The target is a Snodgrassella protein containing a colicin D immunity protein domain. Its binding site spans helices and loops and is rich in acidic side chains.

Target sequence: MLKDNEEITISGENLIDALSIIEFFLISFKNITRYYYDNVYPDIDRVGYEKEIARFIDNKHLIQELARLRAILSENFNDELGIDDMDDIERAMEKIKYWEKPGD

Starting nanobody: QVQLVESGGGLVQPGGSLRLSCAASGFKFRVIAMTWVRQAPGKGPEWIAVILLGIIEPRTDSTKGRFTISRDNAKNTLYLQMTSLKPEDTALYYCAKLSFKETPGKIHYRGPGTQVTVSS

Backbone model:
């Protein structure tokens, strides 16, 4: 890890923006789960829960907001390549196993 | 080793269309921001658009609405669909792999480019 990346300074405003994205989705998912928990056993309520989760993800643009969160958190890293052709973030992220559609 | 290879350039008449391809290898293509950049003789490089996770940020107003960046993660291929081509679109077009932080993105690697010439 580059010395510049051992400690990262982020502005309080940028950190609040990141926390606001997290808070919105964290609390919203908790509220959806709590609301449907008592109703998850009836078949129609289970279907409603599944539809609400999918609709919330799509309508609140979760993927776009997670991409924005990623941009905020990575902004102040030094991204110079190491001898392995990776910057420090890329090297750290190599361990992540992403979801793949079945059969791939 | 990172490798980027463009194809699909050529000579085309004004008003025509081209689709550029960029074959990528040597990095986790699907999670890294990619861009198309063009450079005409005597001009600085001009970033056309950045794509990350299906999110597109146009960077050049004159190509907005005419050029569409896209990616196929299964084929590790980046595309630029160009329509309504004009003589001023004549340039060397190359694809580039950015750093993990797309904004302000640093070009880690670029391809050799493919020439697009728009002429009667």
């Amino acid at each position: 890890m580059l010395k510049d990346n051992e400690e990262i300074t982020i502005s309080g405003e940028n950190l609040i923006d990141a926390l606001s994205i997290i808070e919105f989705f964290l609390i919203s998912f908790k509220n959806i789960t709590r609301y449907y928990y008592d109703n998850v056993y009836p078949d129609i309520d289970r279907v409603g829960y599944e539809k609400e989760i999918a609709r919330f993800i799509d309508n609140k643009h979760l993927i776009q907001e997670l991409a924005r969160l990623r941009a905020i958190l990575s902004e102040n890293f030094n991204d110079e390549l190491g001898i392995d052709d990776m910057d420090d973030i890329e090297r750290a992220m190599e361990k992540i196993k992403y979801w793949e559609k079945p059969g791939d | 080793q990172v490798q980027l290879v463009e194809s699909g350039g050529g000579l085309v008449q004004p008003g025509g269309s081209l689709r550029l391809s960029c074959a990528a290898s040597g990095f986790k293509f699907r999670v890294i921001a990619m861009t198309w950049v063009r450079q005409a003789p005597g001009k600085g490089p001009e970033w056309i658009a950045v794509i990350l996770l299906g999110i597109i940020e146009p960077r050049t107003d004159s190509t907005k609405g005419r050029f569409t960046i896209s990616r196929d993660n299964a084929k590790n291929t980046l595309y630029l669909q160009m329509t309504s081509l004009k003589p001023e679109d004549t340039a060397l077009y190359y694809c580039a792999k950015l750093s993990f932080k797309e904004t302000p993105g640093k070009i880690h690697y670029r391809g050799p480019g493919t020439q697009v010439t728009v002429s009667s």

All structures and binding effects here, however plausible, are computed rather than measured. Numbering runs sequentially along each chain, not by an antibody scheme, and residues are the binder's unless labelled as the target's. Each step makes swaps in the incumbent, the best design so far.

Q: Where does K101F/H108E, in CDR3, land relative to the starting design?

A: Far below it in predicted binding. K101 hydrogen-bonds to the backbone of target E75 and F77, and H108 to that of target D79. The variant cannot be placed reliably, but removing a positive charge and adding a negative one probably suits this acidic surface poorly.

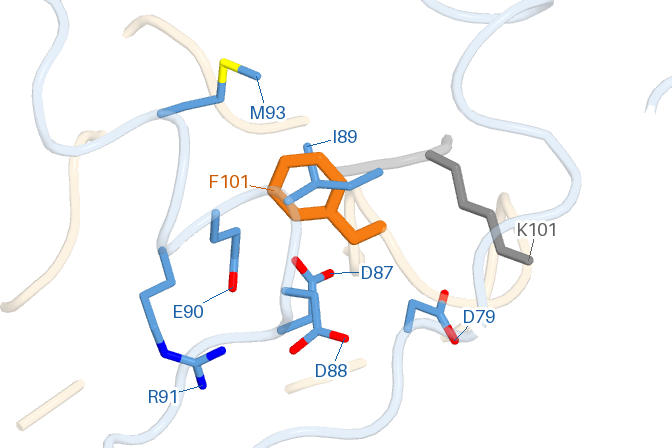
K101F laid onto the earlier design's pose, with the old side chain gray, the new one orange and target residues, including D79, D87 and E90, blue. Each close-up shows one of several predicted models, with close polar atoms joined by dashes; the text counts only contacts that most of the models share.

Q: Does L53I/K97R impair binding?

A: Yes, predicted binding is impaired. L53 only grazes the target, while K97 forms a salt bridge with target E90. Arginine keeps the charge but changes the geometry; without a dependable pose, neither swap can be blamed.

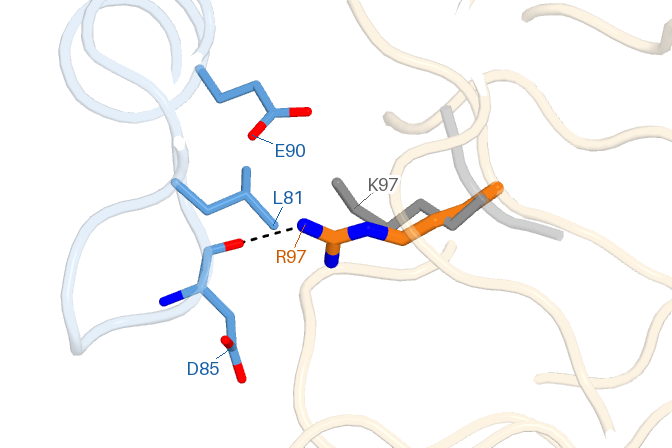
K97R beside target L81, D85 and E90.

Q: Should L53F, in CDR2, bind worse than the incumbent?

A: No, it is expected to bind better. Phenylalanine packs against target I63 and A67, which leucine scarcely reaches, so the larger ring probably covers this hydrophobic patch better. K106 also gains a salt bridge to target D79. L53F is carried forward.

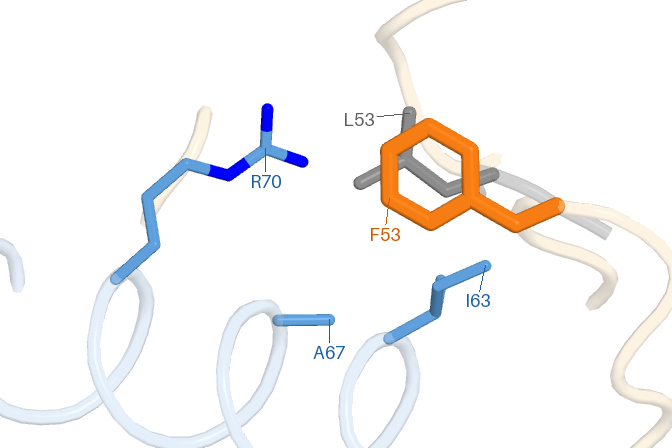
L53F with target I63, A67 and R70.

Q: Which binds more strongly, the CDR1 variant K28W/V31G or the incumbent?

A: The incumbent, by a wide predicted margin. Tryptophan settles against target M93 and Y98. Glycine keeps the backbone hydrogen bond to target R70 but gives up valine's packing against target Y98, and may loosen the loop. E102 also loses its salt bridge to target R70.

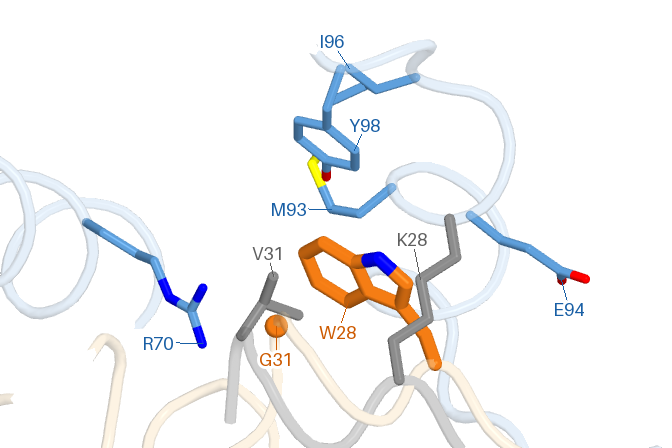
K28W/V31G near target R70, M93 and Y98.

Q: Does K28Y/I55Q favour or disfavour binding?

A: It strongly disfavours modelled binding. Tyrosine rests on target Y98 and hydrogen-bonds to target E100, but glutamine drops isoleucine's contact with target Q64. Salt bridges to target R70 and D79 also vanish, and the losses apparently outweigh the gains.

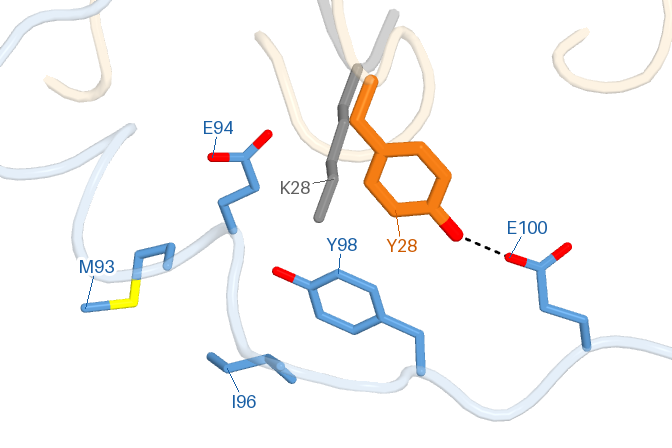
K28Y beside target Y98 and E100.

Q: Where does F100V/E102Y/H108Y land relative to the incumbent?

A: Far below it, by prediction. Valine falls short of target M93, which F100 reaches, and Y102 forfeits the salt bridge to target R70. Y108 still hydrogen-bonds to target D79 but leaves target D87. Any of these could contribute.

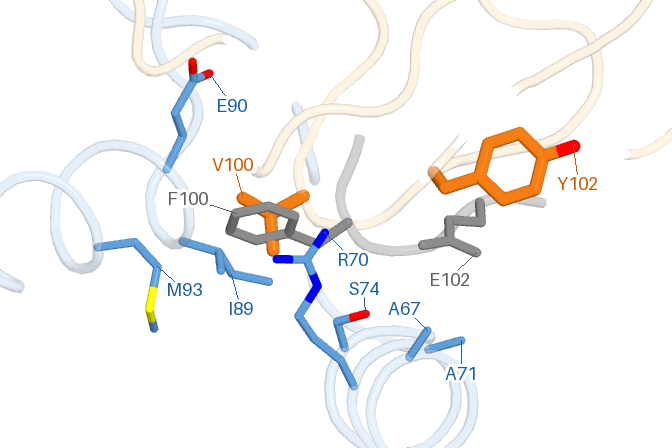
F100V/E102Y with target R70, I89 and M93.

Q: Does R30Q/G54D/S99P impair binding?

A: No, it improves predicted binding. Q30 gives up a salt bridge to target E100, D54 makes no lasting contact, and P99 lies against target D79 without serine's hydrogen bond. However, F100 gains backbone hydrogen bonds to target R70 and D87. Proline may stiffen CDR3 in a useful shape, though its effect is not isolated. All three swaps are carried forward.

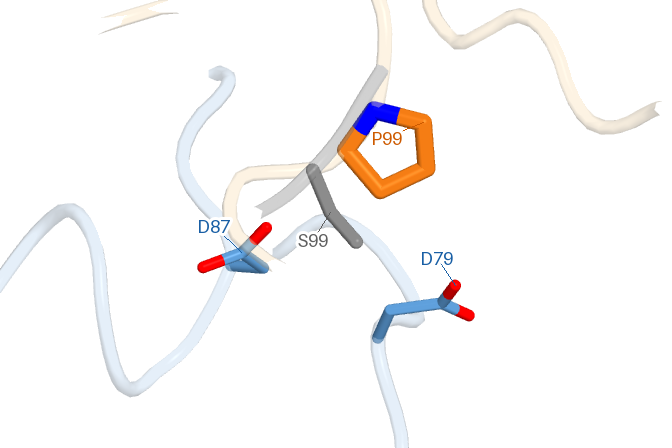
S99P beside target D79 and D87.

Q: Should F53W/F100M/Y109M bind worse than the incumbent?

A: Yes, it is expected to bind far worse. W53 still meets target A67, but M100 loses the packing against target R70 and both backbone hydrogen bonds. M109 keeps target L81 while letting go of target D85. Methionine seems a poor substitute for one or both rings.

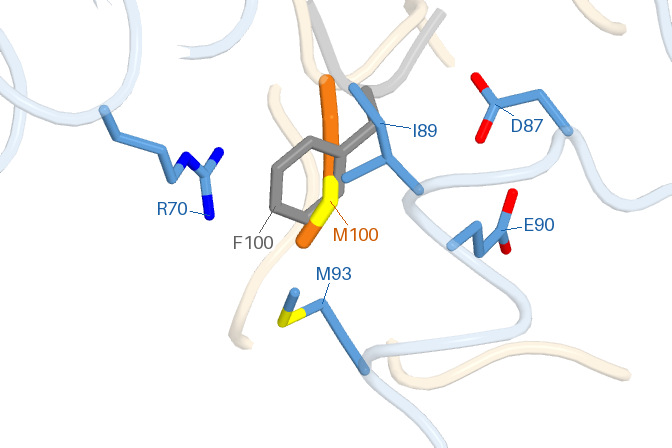
F100M with target R70, D87, I89 and M93.

Q: How does F27I/I55L/H108Q rank against the incumbent?

A: The incumbent is predicted to bind much more strongly. In it, F27 brushes target E90, I55 contacts target Q64, and H108 engages target D79, L81 and D87. The variant's pose is too uncertain to explain the drop.

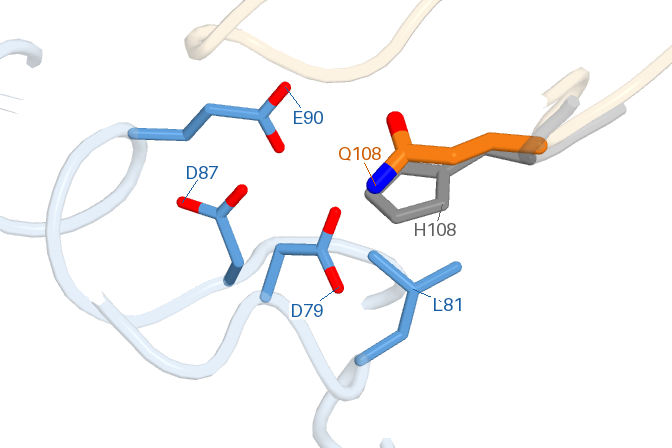
H108Q near target D79, L81 and D87.

Q: Does Q30G/T103I favour or disfavour binding?

A: It disfavours computed binding. Isoleucine lacks the hydroxyl that lets T103 hydrogen-bond to target D79. Glycine removes only a glancing contact with target Y98, but may make CDR1 too flexible.

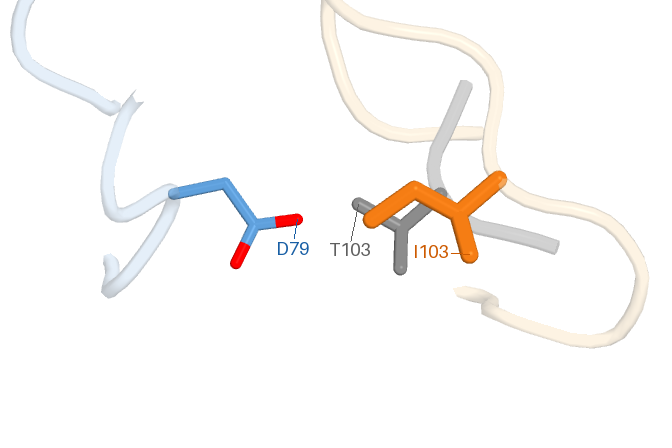
T103I beside target D79.

Q: Where does I32N/K101H land relative to the incumbent?

A: Below it in predicted binding. Asparagine largely withdraws from target E90. Histidine hydrogen-bonds to target D79 but loses lysine's bonds to the backbone of target E75 and F77, whose carbonyls probably prefer a long, positively charged donor.

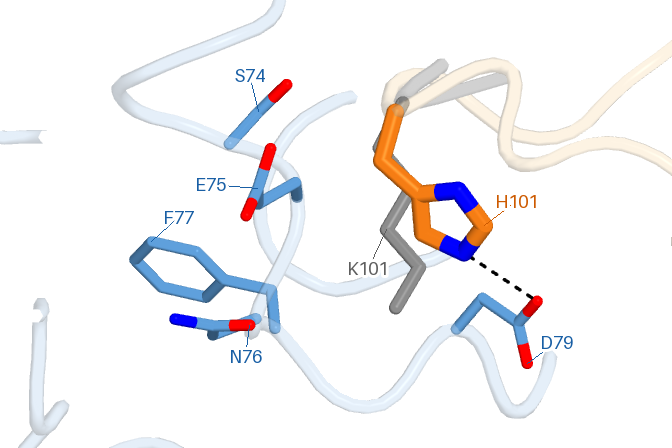
K101H with target S74, E75, F77 and D79.

Q: Does L52M/H108F/Y109R impair binding?

A: Yes, severely in the prediction. M52 preserves the contact with target R70, but F108 cannot supply histidine's hydrogen bond to the backbone of target D79. R109 forms a salt bridge with target D85 while leaving target L81, so an added charge pair seems insufficient compensation.

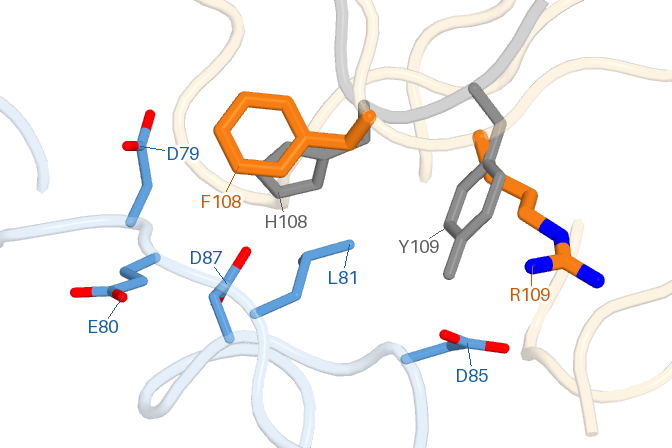
H108F/Y109R near target D79, L81 and D85.

Q: Should F27N, in CDR1, bind worse than the incumbent?

A: Yes, it is expected to bind far worse. F27 only skims target E90, so its own contact hardly explains this. The ring may instead support the loop's shape, which would fit V31 losing its backbone hydrogen bond to target R70.

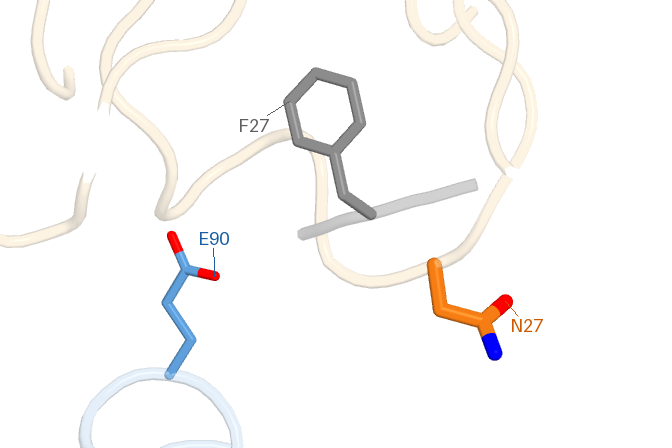
F27N beside target E90.

Q: Which binds more strongly, V31I/T103I/P104N or the incumbent?

A: Neither; they are predicted to be about equal, and the incumbent stays. I31 keeps valine's contacts with target R70 and Y98, and position 104 has no stable contact either way. I103 again loses the bond to target D79, hinting that this bond is dispensable and that Q30G mattered more in Q30G/T103I.

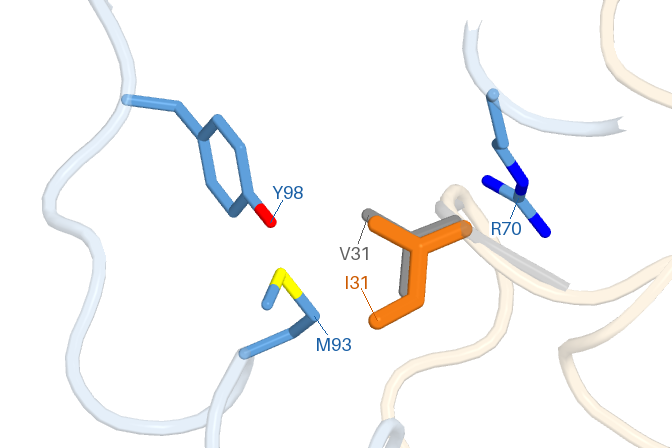
V31I with target R70, M93 and Y98.

Q: Does K28T/V31I favour or disfavour binding?

A: It favours predicted binding. Threonine hydrogen-bonds to target E94, which lysine only grazes in the incumbent. I31 maintains valine's contacts, and F100 gains packing against target S74. The short hydroxyl side chain is the likelier contributor, although K28T is not tested alone. Both swaps are carried forward.

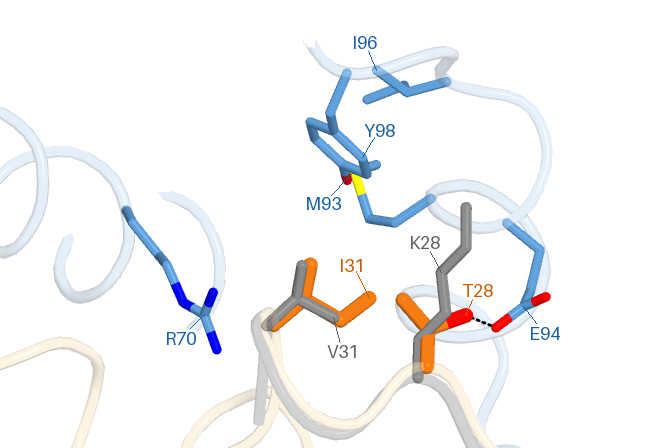
K28T/V31I near target R70, E94 and Y98.

Q: Where does F100L land relative to the incumbent?

A: Below it, as computed. Leucine still packs against target R70 and I89, but loses target S74 and M93 along with both backbone hydrogen bonds. Hydrophobicity alone seems insufficient, as this site probably needs a ring's breadth.

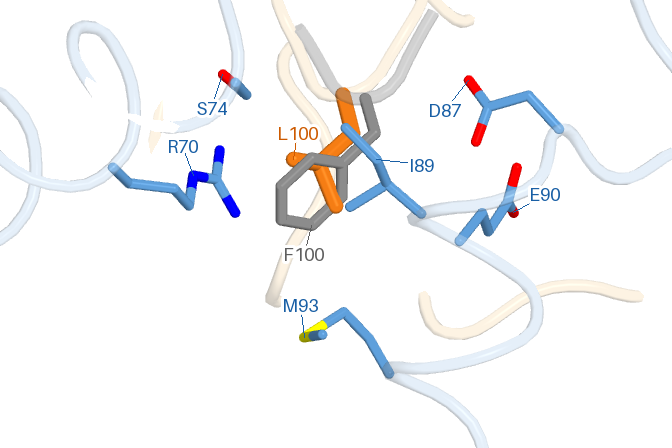
F100L with target R70, S74, I89 and M93.

Q: Does F27N/T28H impair binding?

A: Yes, predicted binding falls sharply. N27 merely brushes target E94, while H28 trades threonine's hydrogen bond for contact with target M86. Y109 loses its packing against target L81 and its bond to target D85. Since F27N is damaging alone, histidine's share is unclear.

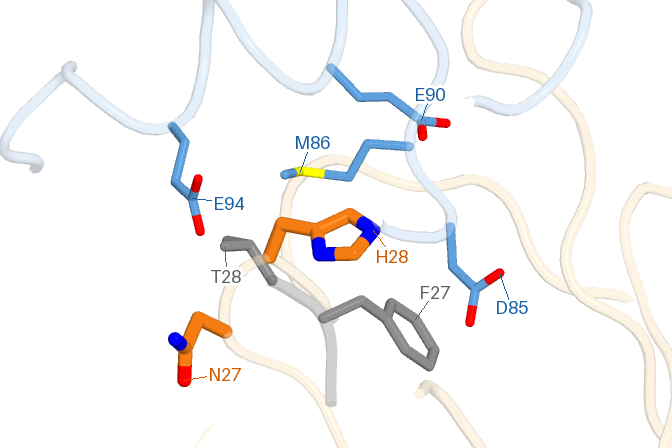
F27N/T28H near target M86, E90 and E94.

Q: Should F100Y/H108Q bind worse than the incumbent?

A: Yes, it is expected to bind worse. Tyrosine preserves phenylalanine's packing, though not the backbone bond to target D87. Glutamine loses histidine's hold on target D79, L81 and D87, plausibly the larger cost, but the swaps are not separated.

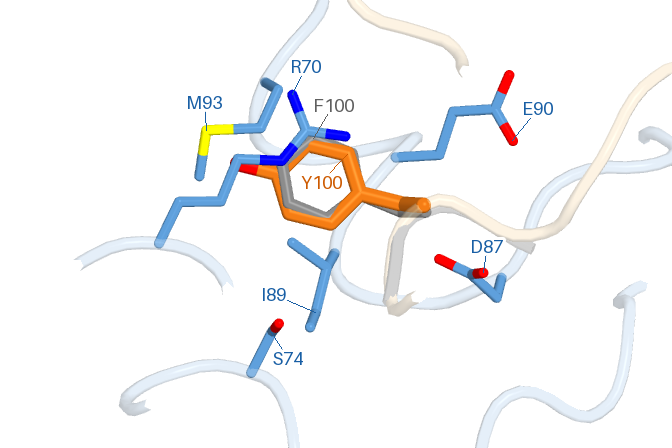
F100Y with target R70, S74, I89 and M93.

The best design overall carries K28T/R30Q/V31I/L53F/G54D/S99P. It is predicted to bind far better than the start, with a confidently modelled interface.

Final sequence: QVQLVESGGGLVQPGGSLRLSCAASGFTFQIIAMTWVRQAPGKGPEWIAVILFDIIEPRTDSTKGRFTISRDNAKNTLYLQMTSLKPEDTALYYCAKLPFKETPGKIHYRGPGTQVTVSS

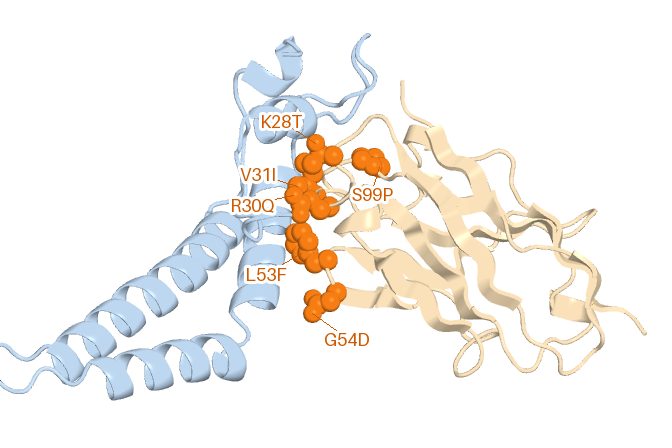
The whole final complex, with the target pale blue, the binder pale orange and side chains that differ from the start as orange spheres.

The predictions favour an interface carried mainly by CDR3. F100 spreads an aromatic ring across target R70, S74, I89 and M93. Lysines complement the acidic surface: K97 pairs with target E90, K106 with target D79 and E80, and K101 bonds to the backbone of target E75 and F77. H108 and Y109 combine packing against target L81 with hydrogen bonds to target D79 and D85, respectively.

Around this core, they favour phenylalanine at 53 over target A67, threonine at 28 near target E94, and branched hydrophobic side chains at 31, 32 and 55. Proline suits position 99, at least alongside Q30 and D54. Most of these preferences rest on combined swaps; those at 27, 53 and 100 have single-swap support.

They argue against removing the rings at 27 or 100, putting glycine at 30 or 31, and replacing K101, H108 or Y109 with side chains that cannot keep both their packing and their hydrogen bonds.